Engineer: This site on D,D-heptose 1,7-bisphosphate phosphatase, from the Bacteroidota/Chlorobiota group, mixes charged side chains, amides and exposed backbone, with little hydrophobic surface. How does a nanobody grip something so polar?
The target is: MGISRKVKKAVFLDRDGVINELIYNETGMEYEPPHRTEDIKIIKGVAEALGKLRDNGFELFIISNQPDYAKGKTSLDNLSLVRNKFMEILNKDREIVKEDFYCYHHPEGVTDGFSIDCDCRKPKTLSVDKAVNKYEIDRSSSWMIGDRETDIECGINSQLNTILIKNKYNLYHGKVKPDYTADDLFSAAKIILNKKL
The starting nanobody, numbered sequentially rather than by an antibody scheme, is: QVQLQESGGGLVQPGGSLRLSCAASGSTYDFHDNGWYRQDPGKGRELVALIVNGRKINYAGSVKGRFTISRDNAKNTVYLEMSSLKPEDTAVYYCNAIGRRRGGDAYLFWGQGTQVTVSS

Structure prediction before any mutation:
Amino acid sequence: MGISRKVKKAVFLDRDGVINELIYNETGMEYEPPHRTEDIKIIKGVAEALGKLRDNGFELFIISNQPDYAKGKTSLDNLSLVRNKFMEILNKDREIVKEDFYCYHHPEGVTDGFSIDCDCRKPKTLSVDKAVNKYEIDRSSSWMIGDRETDIECGINSQLNTILIKNKYNLYHGKVKPDYTADDLFSAAKIILNKKL
Amino acid sequence: QVQLQESGGGLVQPGGSLRLSCAASGSTYDFHDNGWYRQDPGKGRELVALIVNGRKINYAGSVKGRFTISRDNAKNTVYLEMSSLKPEDTAVYYCNAIGRRRGGDAYLFWGQGTQVTVSS
């Protein structure tokens, strides 16, 4: 029977550098994701941007590569604590983020069972494909937002619209062209809401 | 009322070919996504081929290079050309489409399915 079902539109979000501030590691002289729950700092304007996207009917998902366990730098329990704290913060007052998808694998890792090139690792599309299937998402009206080439490539491979977040910590030198660029998630949300897909 | 109707299924020997058609009728919708899925008894439907936004095409790894999805807008029909068929391609094949009417919400429509059987 040809029964119709209303489909959903979505925004898929990278975590670090899009939702939260990066943390400067003086020893390695580089900016890194937060390593502890107390290191999490939500970027100004993110909570408002996510709320506006939800109010306008977008389902929101986090897609994140977190290879530190695979690389022997932390425990899986610690990554889980940080992951759970993000969801607690973002969903404090209501369900803002519907589901998160983390890939803990890395092909050059040192941890048994996690040193593989998994389909869940961006720019591969398994996590997006799972969400699209589970929640009946219309790819044509949905978006990927990230600050790295792998995010934009993942969005393109997933047949999503793409926005690159520009930041001074990670200059974008990739050859993959996003559909749009924005200074932050708040500006990216404005782009999305003005397109009226 | 929108109806999607698959046709072109049947019994074929290994190595053979079939062309499935999915005709949309009664439609005031502009379809932007079209797909073919298949299902074995007792299992979920799996994606076979997908056209997104009328232009980007993806295939399941198991059929890439053997199957081709295409669309004829004048006939409002989507095709799946299947070649080098294997017994493991045996399934009920379903088409679907996502579309909207003039700025409205998008809706997903499914066809009724057509049986493809690949055996000696």

Analyst: Its polar partners must repay the cost of displacing water. Every structure and binding effect here is computed, not measured. Each step is compared with the reference, the best design so far.

Engineer: Take the binder edits L50I+N58G+Y107V. In CDR2, L50 grazes target R139 and Q159, and N58 grazes N157 and Q159. In CDR3, Y107 lies against target S4, R5 and K6.

Analyst: Computed binding goes up sharply, and all three are kept. I50 now rests against R139 and Q159, while V107 retains only S4. Binder L108 gains target E136, and binder H32 shifts its hydrogen bond from D138 to S140. Closer packing may help, but the credit can't be divided here.

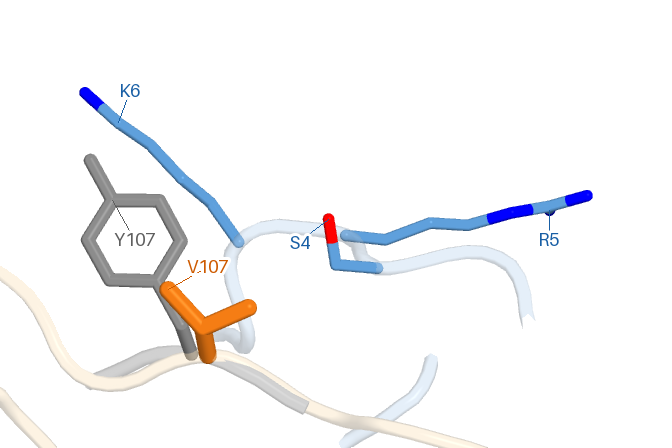
Y107V beside target S4, R5 and K6, with the old side chain gray, the new orange and target residues blue. Each close-up shows one of several predicted models, with close polar atoms joined by dashes; the text goes by what most predictions agree on, which may be fewer bonds.

Engineer: What about D33G+I50F+I98V+L108I? D33 in CDR1 sits near target D138, and I50 touches R139. In CDR3, I98 contacts target V7 and D138, while L108 touches V7 and E136 and bonds backbone to backbone with R5.

Analyst: The variant scores far below the reference, with no reliable binding geometry. Phenylalanine might crowd position 50, or glycine loosen CDR1, but neither is isolated.

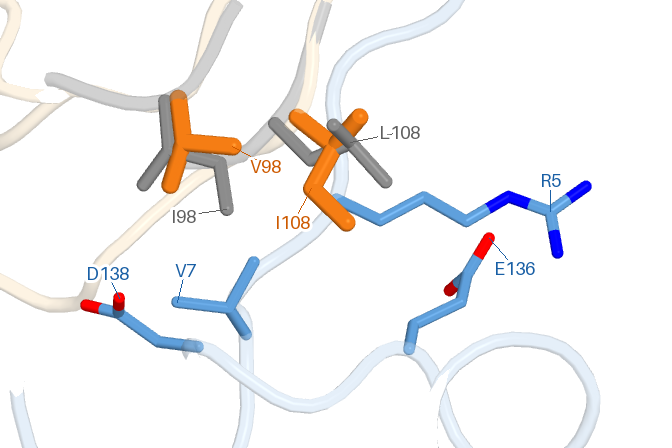
L108I and I98V overlaid on the reference pose, with target R5, V7, E136 and D138.

Engineer: And D33N alone, changing that acid beside target D138?

Analyst: It is a better predicted binder and becomes the reference. Binder N33 and H32 both hydrogen-bond to D138. The amide probably removes charge repulsion while supplying a donor of similar size.

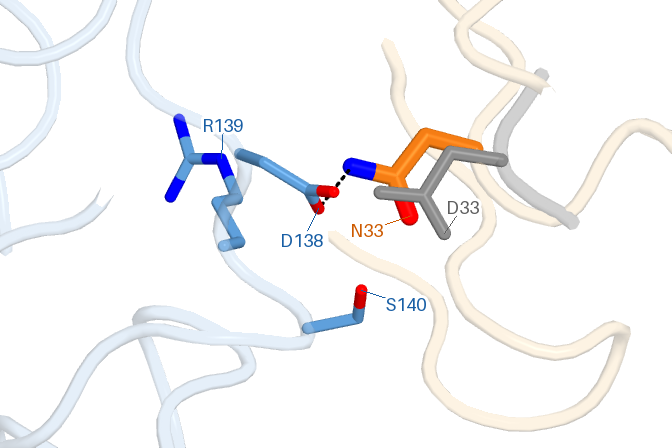
D33N with target D138, R139 and S140.

Engineer: How does A106E fare? This CDR3 alanine pairs its backbone with that of target V7.

Analyst: The modelled interface deteriorates severely, and no convincing pose emerges. Glutamate may be too long here, or bring negative charge too near target D138.

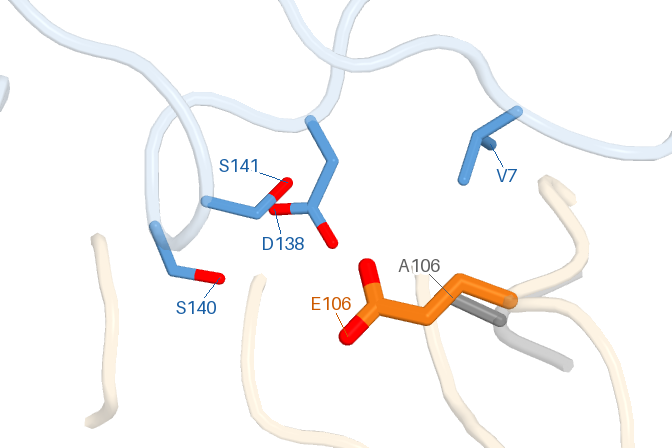
A106E overlaid on the reference pose, with target V7, D138, S140 and S141.

Engineer: G58N restores the original asparagine, where glycine just brushes target Q159.

Analyst: Computed binding goes down steeply, so G58 stays. Yet N58 hydrogen-bonds to the target's N157 backbone and lies against Q159. Those contacts don't explain the loss; perhaps the side chain imposes strain or costs too much to dehydrate.

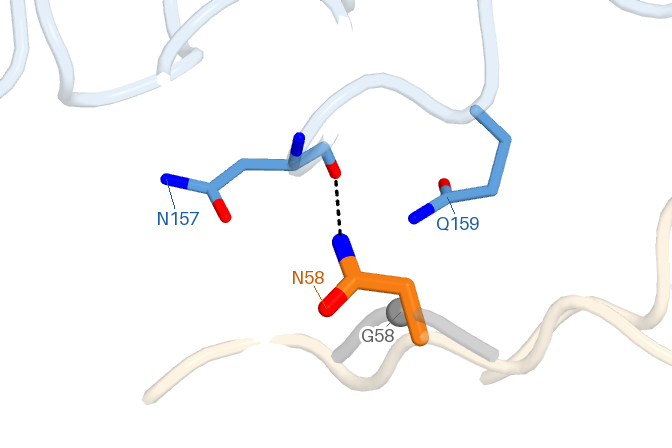
G58N with target N157 and Q159.

Engineer: Consider I50P+V52F+N53T+D105N. In CDR2, I50 meets target R139, V52 meets R139, S140 and Q159, and N53 skims S140. D105 in CDR3 forms a salt bridge with target K6.

Analyst: This is a much poorer predicted binder, and its placement is uncertain. Proline could disrupt the strand, phenylalanine could clash, and D105N gives up a charge pair. Any might be responsible.

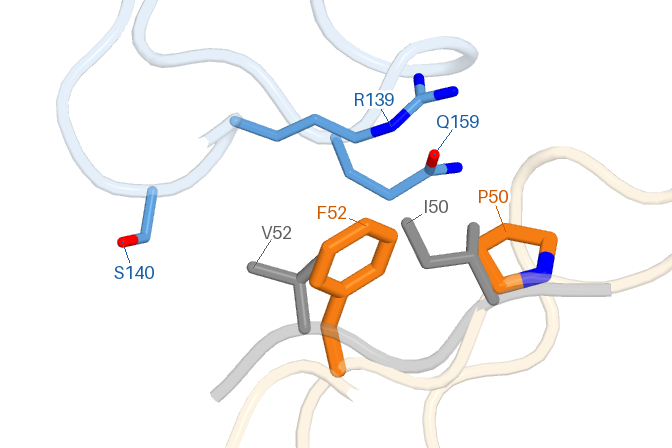
V52F and I50P overlaid on the reference pose, with target R139, S140 and Q159.

Engineer: And N33Y+A106V+L108Q+F109K? N33 bonds to target D138, A106 and L108 pair with the backbones of V7 and R5, and F109 rests on S4.

Analyst: It scores well below the reference, without a dependable pose. Added bulk at 33 and 106, or polar replacements at 108 and 109, could spoil the fit.

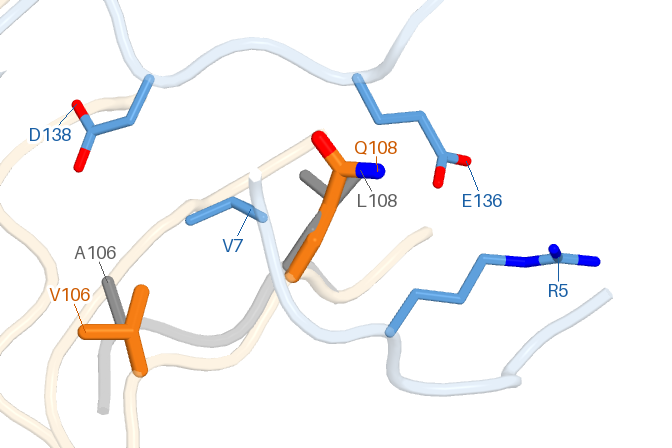
L108Q and A106V overlaid on the reference pose, with target R5, V7, E136 and D138.

Engineer: What does L108I do alone? Besides its backbone bond to target R5, the leucine touches V7 and E136.

Analyst: The modelled interface improves, and the edit carries forward. I108 keeps the bond and nestles against R5 and V7. Binder V107 gains R5, and framework W110 hydrogen-bonds to E136. Beta-branching favors an extended backbone, which may suit this pairing. So L108I by itself is unlikely to explain the earlier loss with D33G+I50F+I98V+L108I.

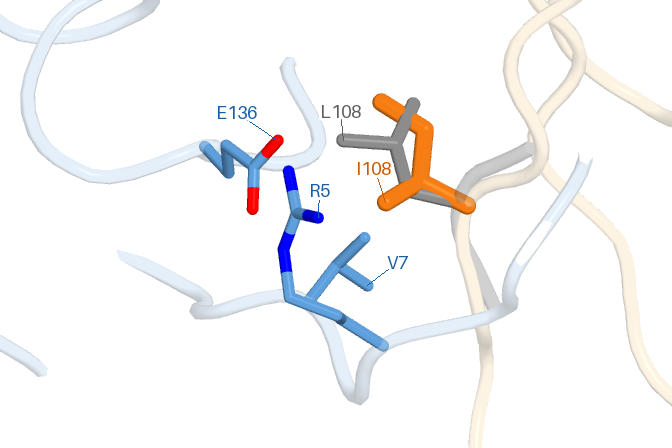
L108I with target R5, V7 and E136.

Engineer: Now D105R+A106G+I108M, where the old residues hold target K6 by charge and V7 and R5 by backbone bonds.

Analyst: Computed binding goes down heavily, with no trustworthy docking. Arginine would face a like charge at K6, and glycine and methionine add flexibility. These are plausible causes, but unseparated.

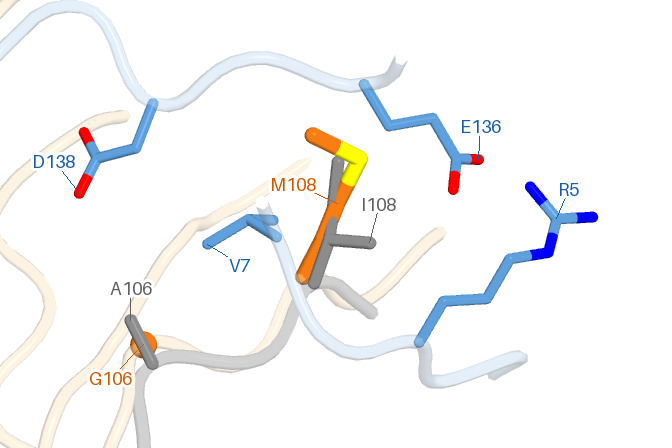
I108M and A106G with target R5, V7, E136 and D138.

Engineer: What about R101L? This CDR3 arginine has no lasting target contact.

Analyst: It scores about level with the reference, so it isn't adopted. Leucine makes no lasting contact either, which probably explains the indifference.

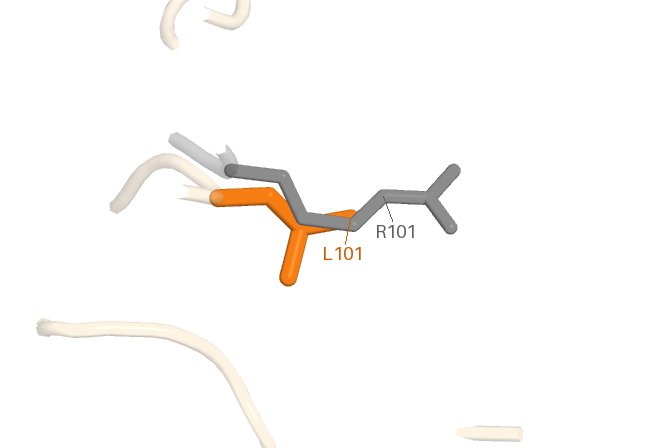
R101L, with no target residue near enough to draw.

Engineer: And H32F in CDR1, where histidine hydrogen-bonds to target D138 and S140?

Analyst: Computed binding is essentially unchanged, and H32 stays. Phenylalanine only grazes both residues. The histidine's bonds may barely repay the water they displace.

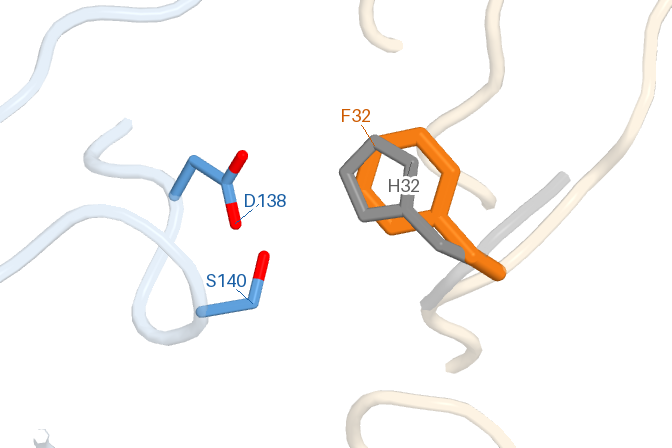
H32F with target D138 and S140.

Engineer: Take T28D+N53Y+I98V+R101L. T28 in CDR1 and R101 have no steady partners, N53 skims target S140, and I98 contacts V7 and D138.

Analyst: The variant scores above the reference and replaces it, with all four edits. V98 keeps both partners, while D28, Y53 and L101 have no persistent ones. Binder R55 now touches target Q159 and hydrogen-bonds to N161, and binder K56 bonds to N157, though it loses its packing against Q159. An indirect resettling of CDR2 may explain the gain, but no single edit can claim it.

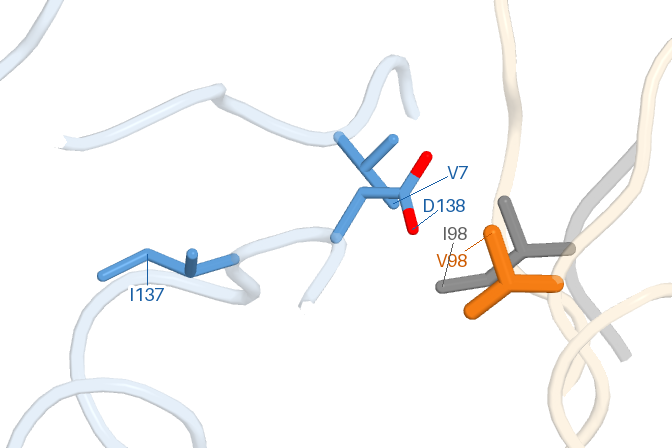
I98V with target V7, I137 and D138.

Engineer: Then R55A, shortening the CDR2 arginine that meets target Q159 and N161?

Analyst: That makes a far poorer predicted binder. Alanine has no steady contact, binder K56 loses its bonds to N157 and Q159, and V52 loses R139. The arginine appears to anchor the surrounding loop.

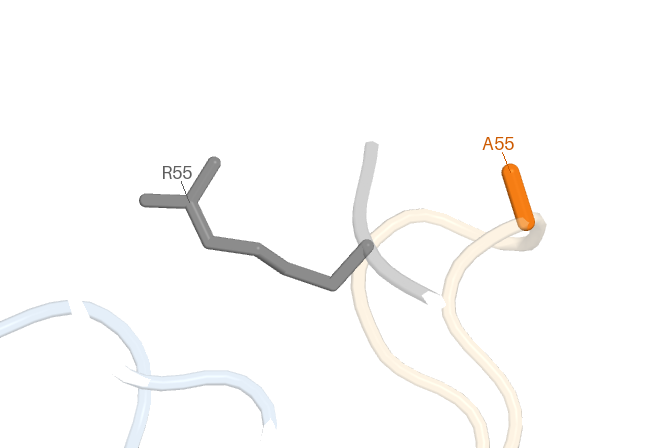
R55A with the old binder overlaid on the new pose and no target residue near enough to draw.

Engineer: How about I50V, where isoleucine leans on target R139?

Analyst: Computed binding goes up, giving a new reference. Valine touches the same residue, so the contacts offer no explanation. A smaller branched side chain may simply fit more easily.

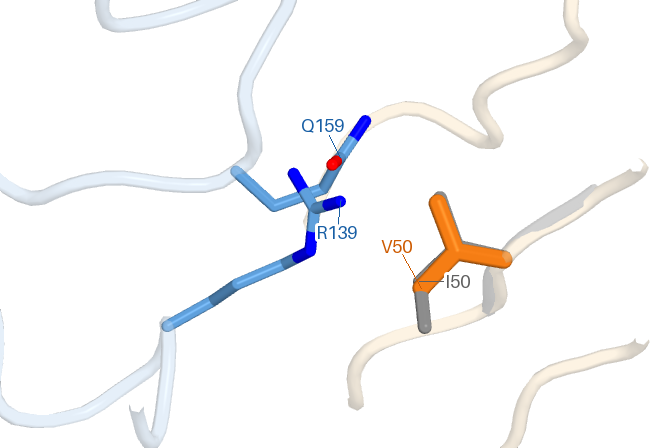
I50V with target R139 and Q159.

Engineer: And F109Y? That CDR3 ring lies against target I3 and S4.

Analyst: The modelled interface holds about steady, and F109 remains. Tyrosine keeps S4 but loses I3, and its hydroxyl seems to add nothing useful.

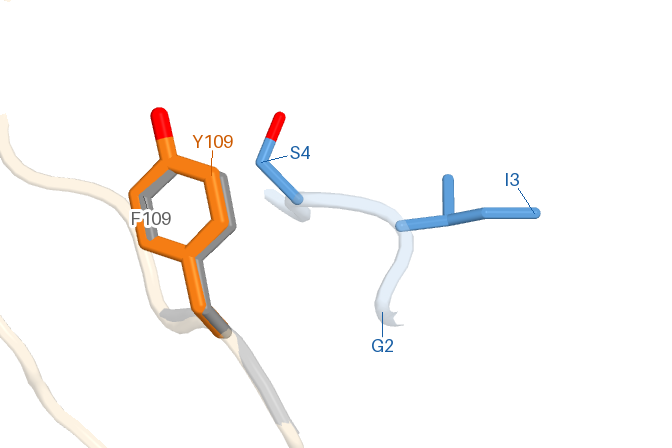
F109Y with target G2, I3 and S4.

Engineer: What of R100V? This CDR3 arginine starts out salt-bridged to target D138, but in the reference only grazes L197.

Analyst: It scores far below the reference, with no settled pose. Such a faint contact doesn't explain that. Arginine may support the loop's shape or offset the nearby acid's charge.

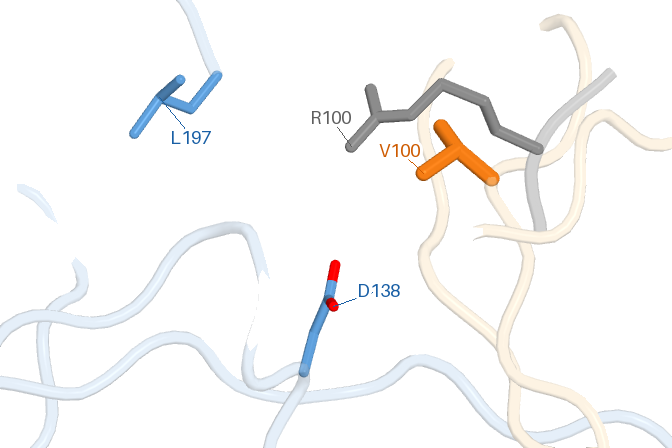
R100V overlaid on the reference pose, with target D138 and L197.

Engineer: Which design comes out best overall?

Analyst: The one carrying T28D+D33N+L50V+N53Y+N58G+I98V+R101L+Y107V+L108I. It is a far better predicted binder than the start, with a confidently modelled interface.
Its sequence is: QVQLQESGGGLVQPGGSLRLSCAASGSDYDFHNNGWYRQDPGKGRELVAVIVYGRKIGYAGSVKGRFTISRDNAKNTVYLEMSSLKPEDTAVYYCNAVGRLRGGDAVIFWGQGTQVTVSS

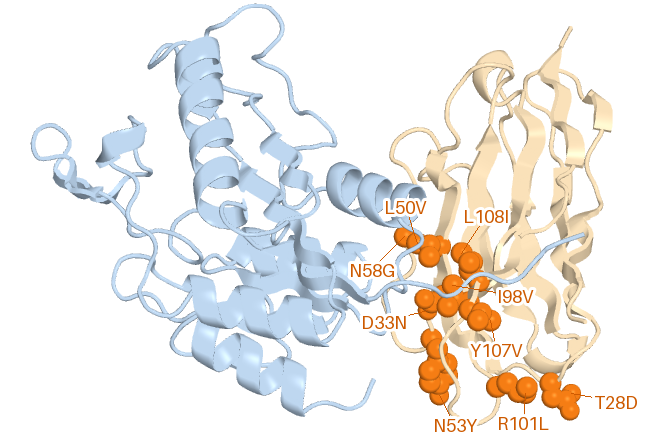
The whole final complex, target pale blue and binder pale orange, with side chains that differ from the start as orange spheres.

Engineer: So what does this target want?

Analyst: The predictions favor a CDR3 that pairs its backbone with target R5 and V7, using a small alanine at 106 and a beta-branched isoleucine at 108. Binder D105 complements K6, though it is never changed alone, and either aromatic ring tried works at 109. Opposite target D138, a neutral donor at 33 is preferred to an acid.

In CDR2, they favor compact valine at 50 against R139, glycine at 58, and arginine at 55, which reaches Q159, N161 and, in the final model, D179. Framework Y37, R45 and L47 also meet target N133 and D129, although their contribution is untested.

The predictions argue against glutamate at 106, asparagine at 58, and trading R55 or R100 for the short nonpolar residues tried. Positions 32 and 101 look more forgiving. An extra hydrogen bond doesn't guarantee better computed binding, and a residue with little direct contact can still matter.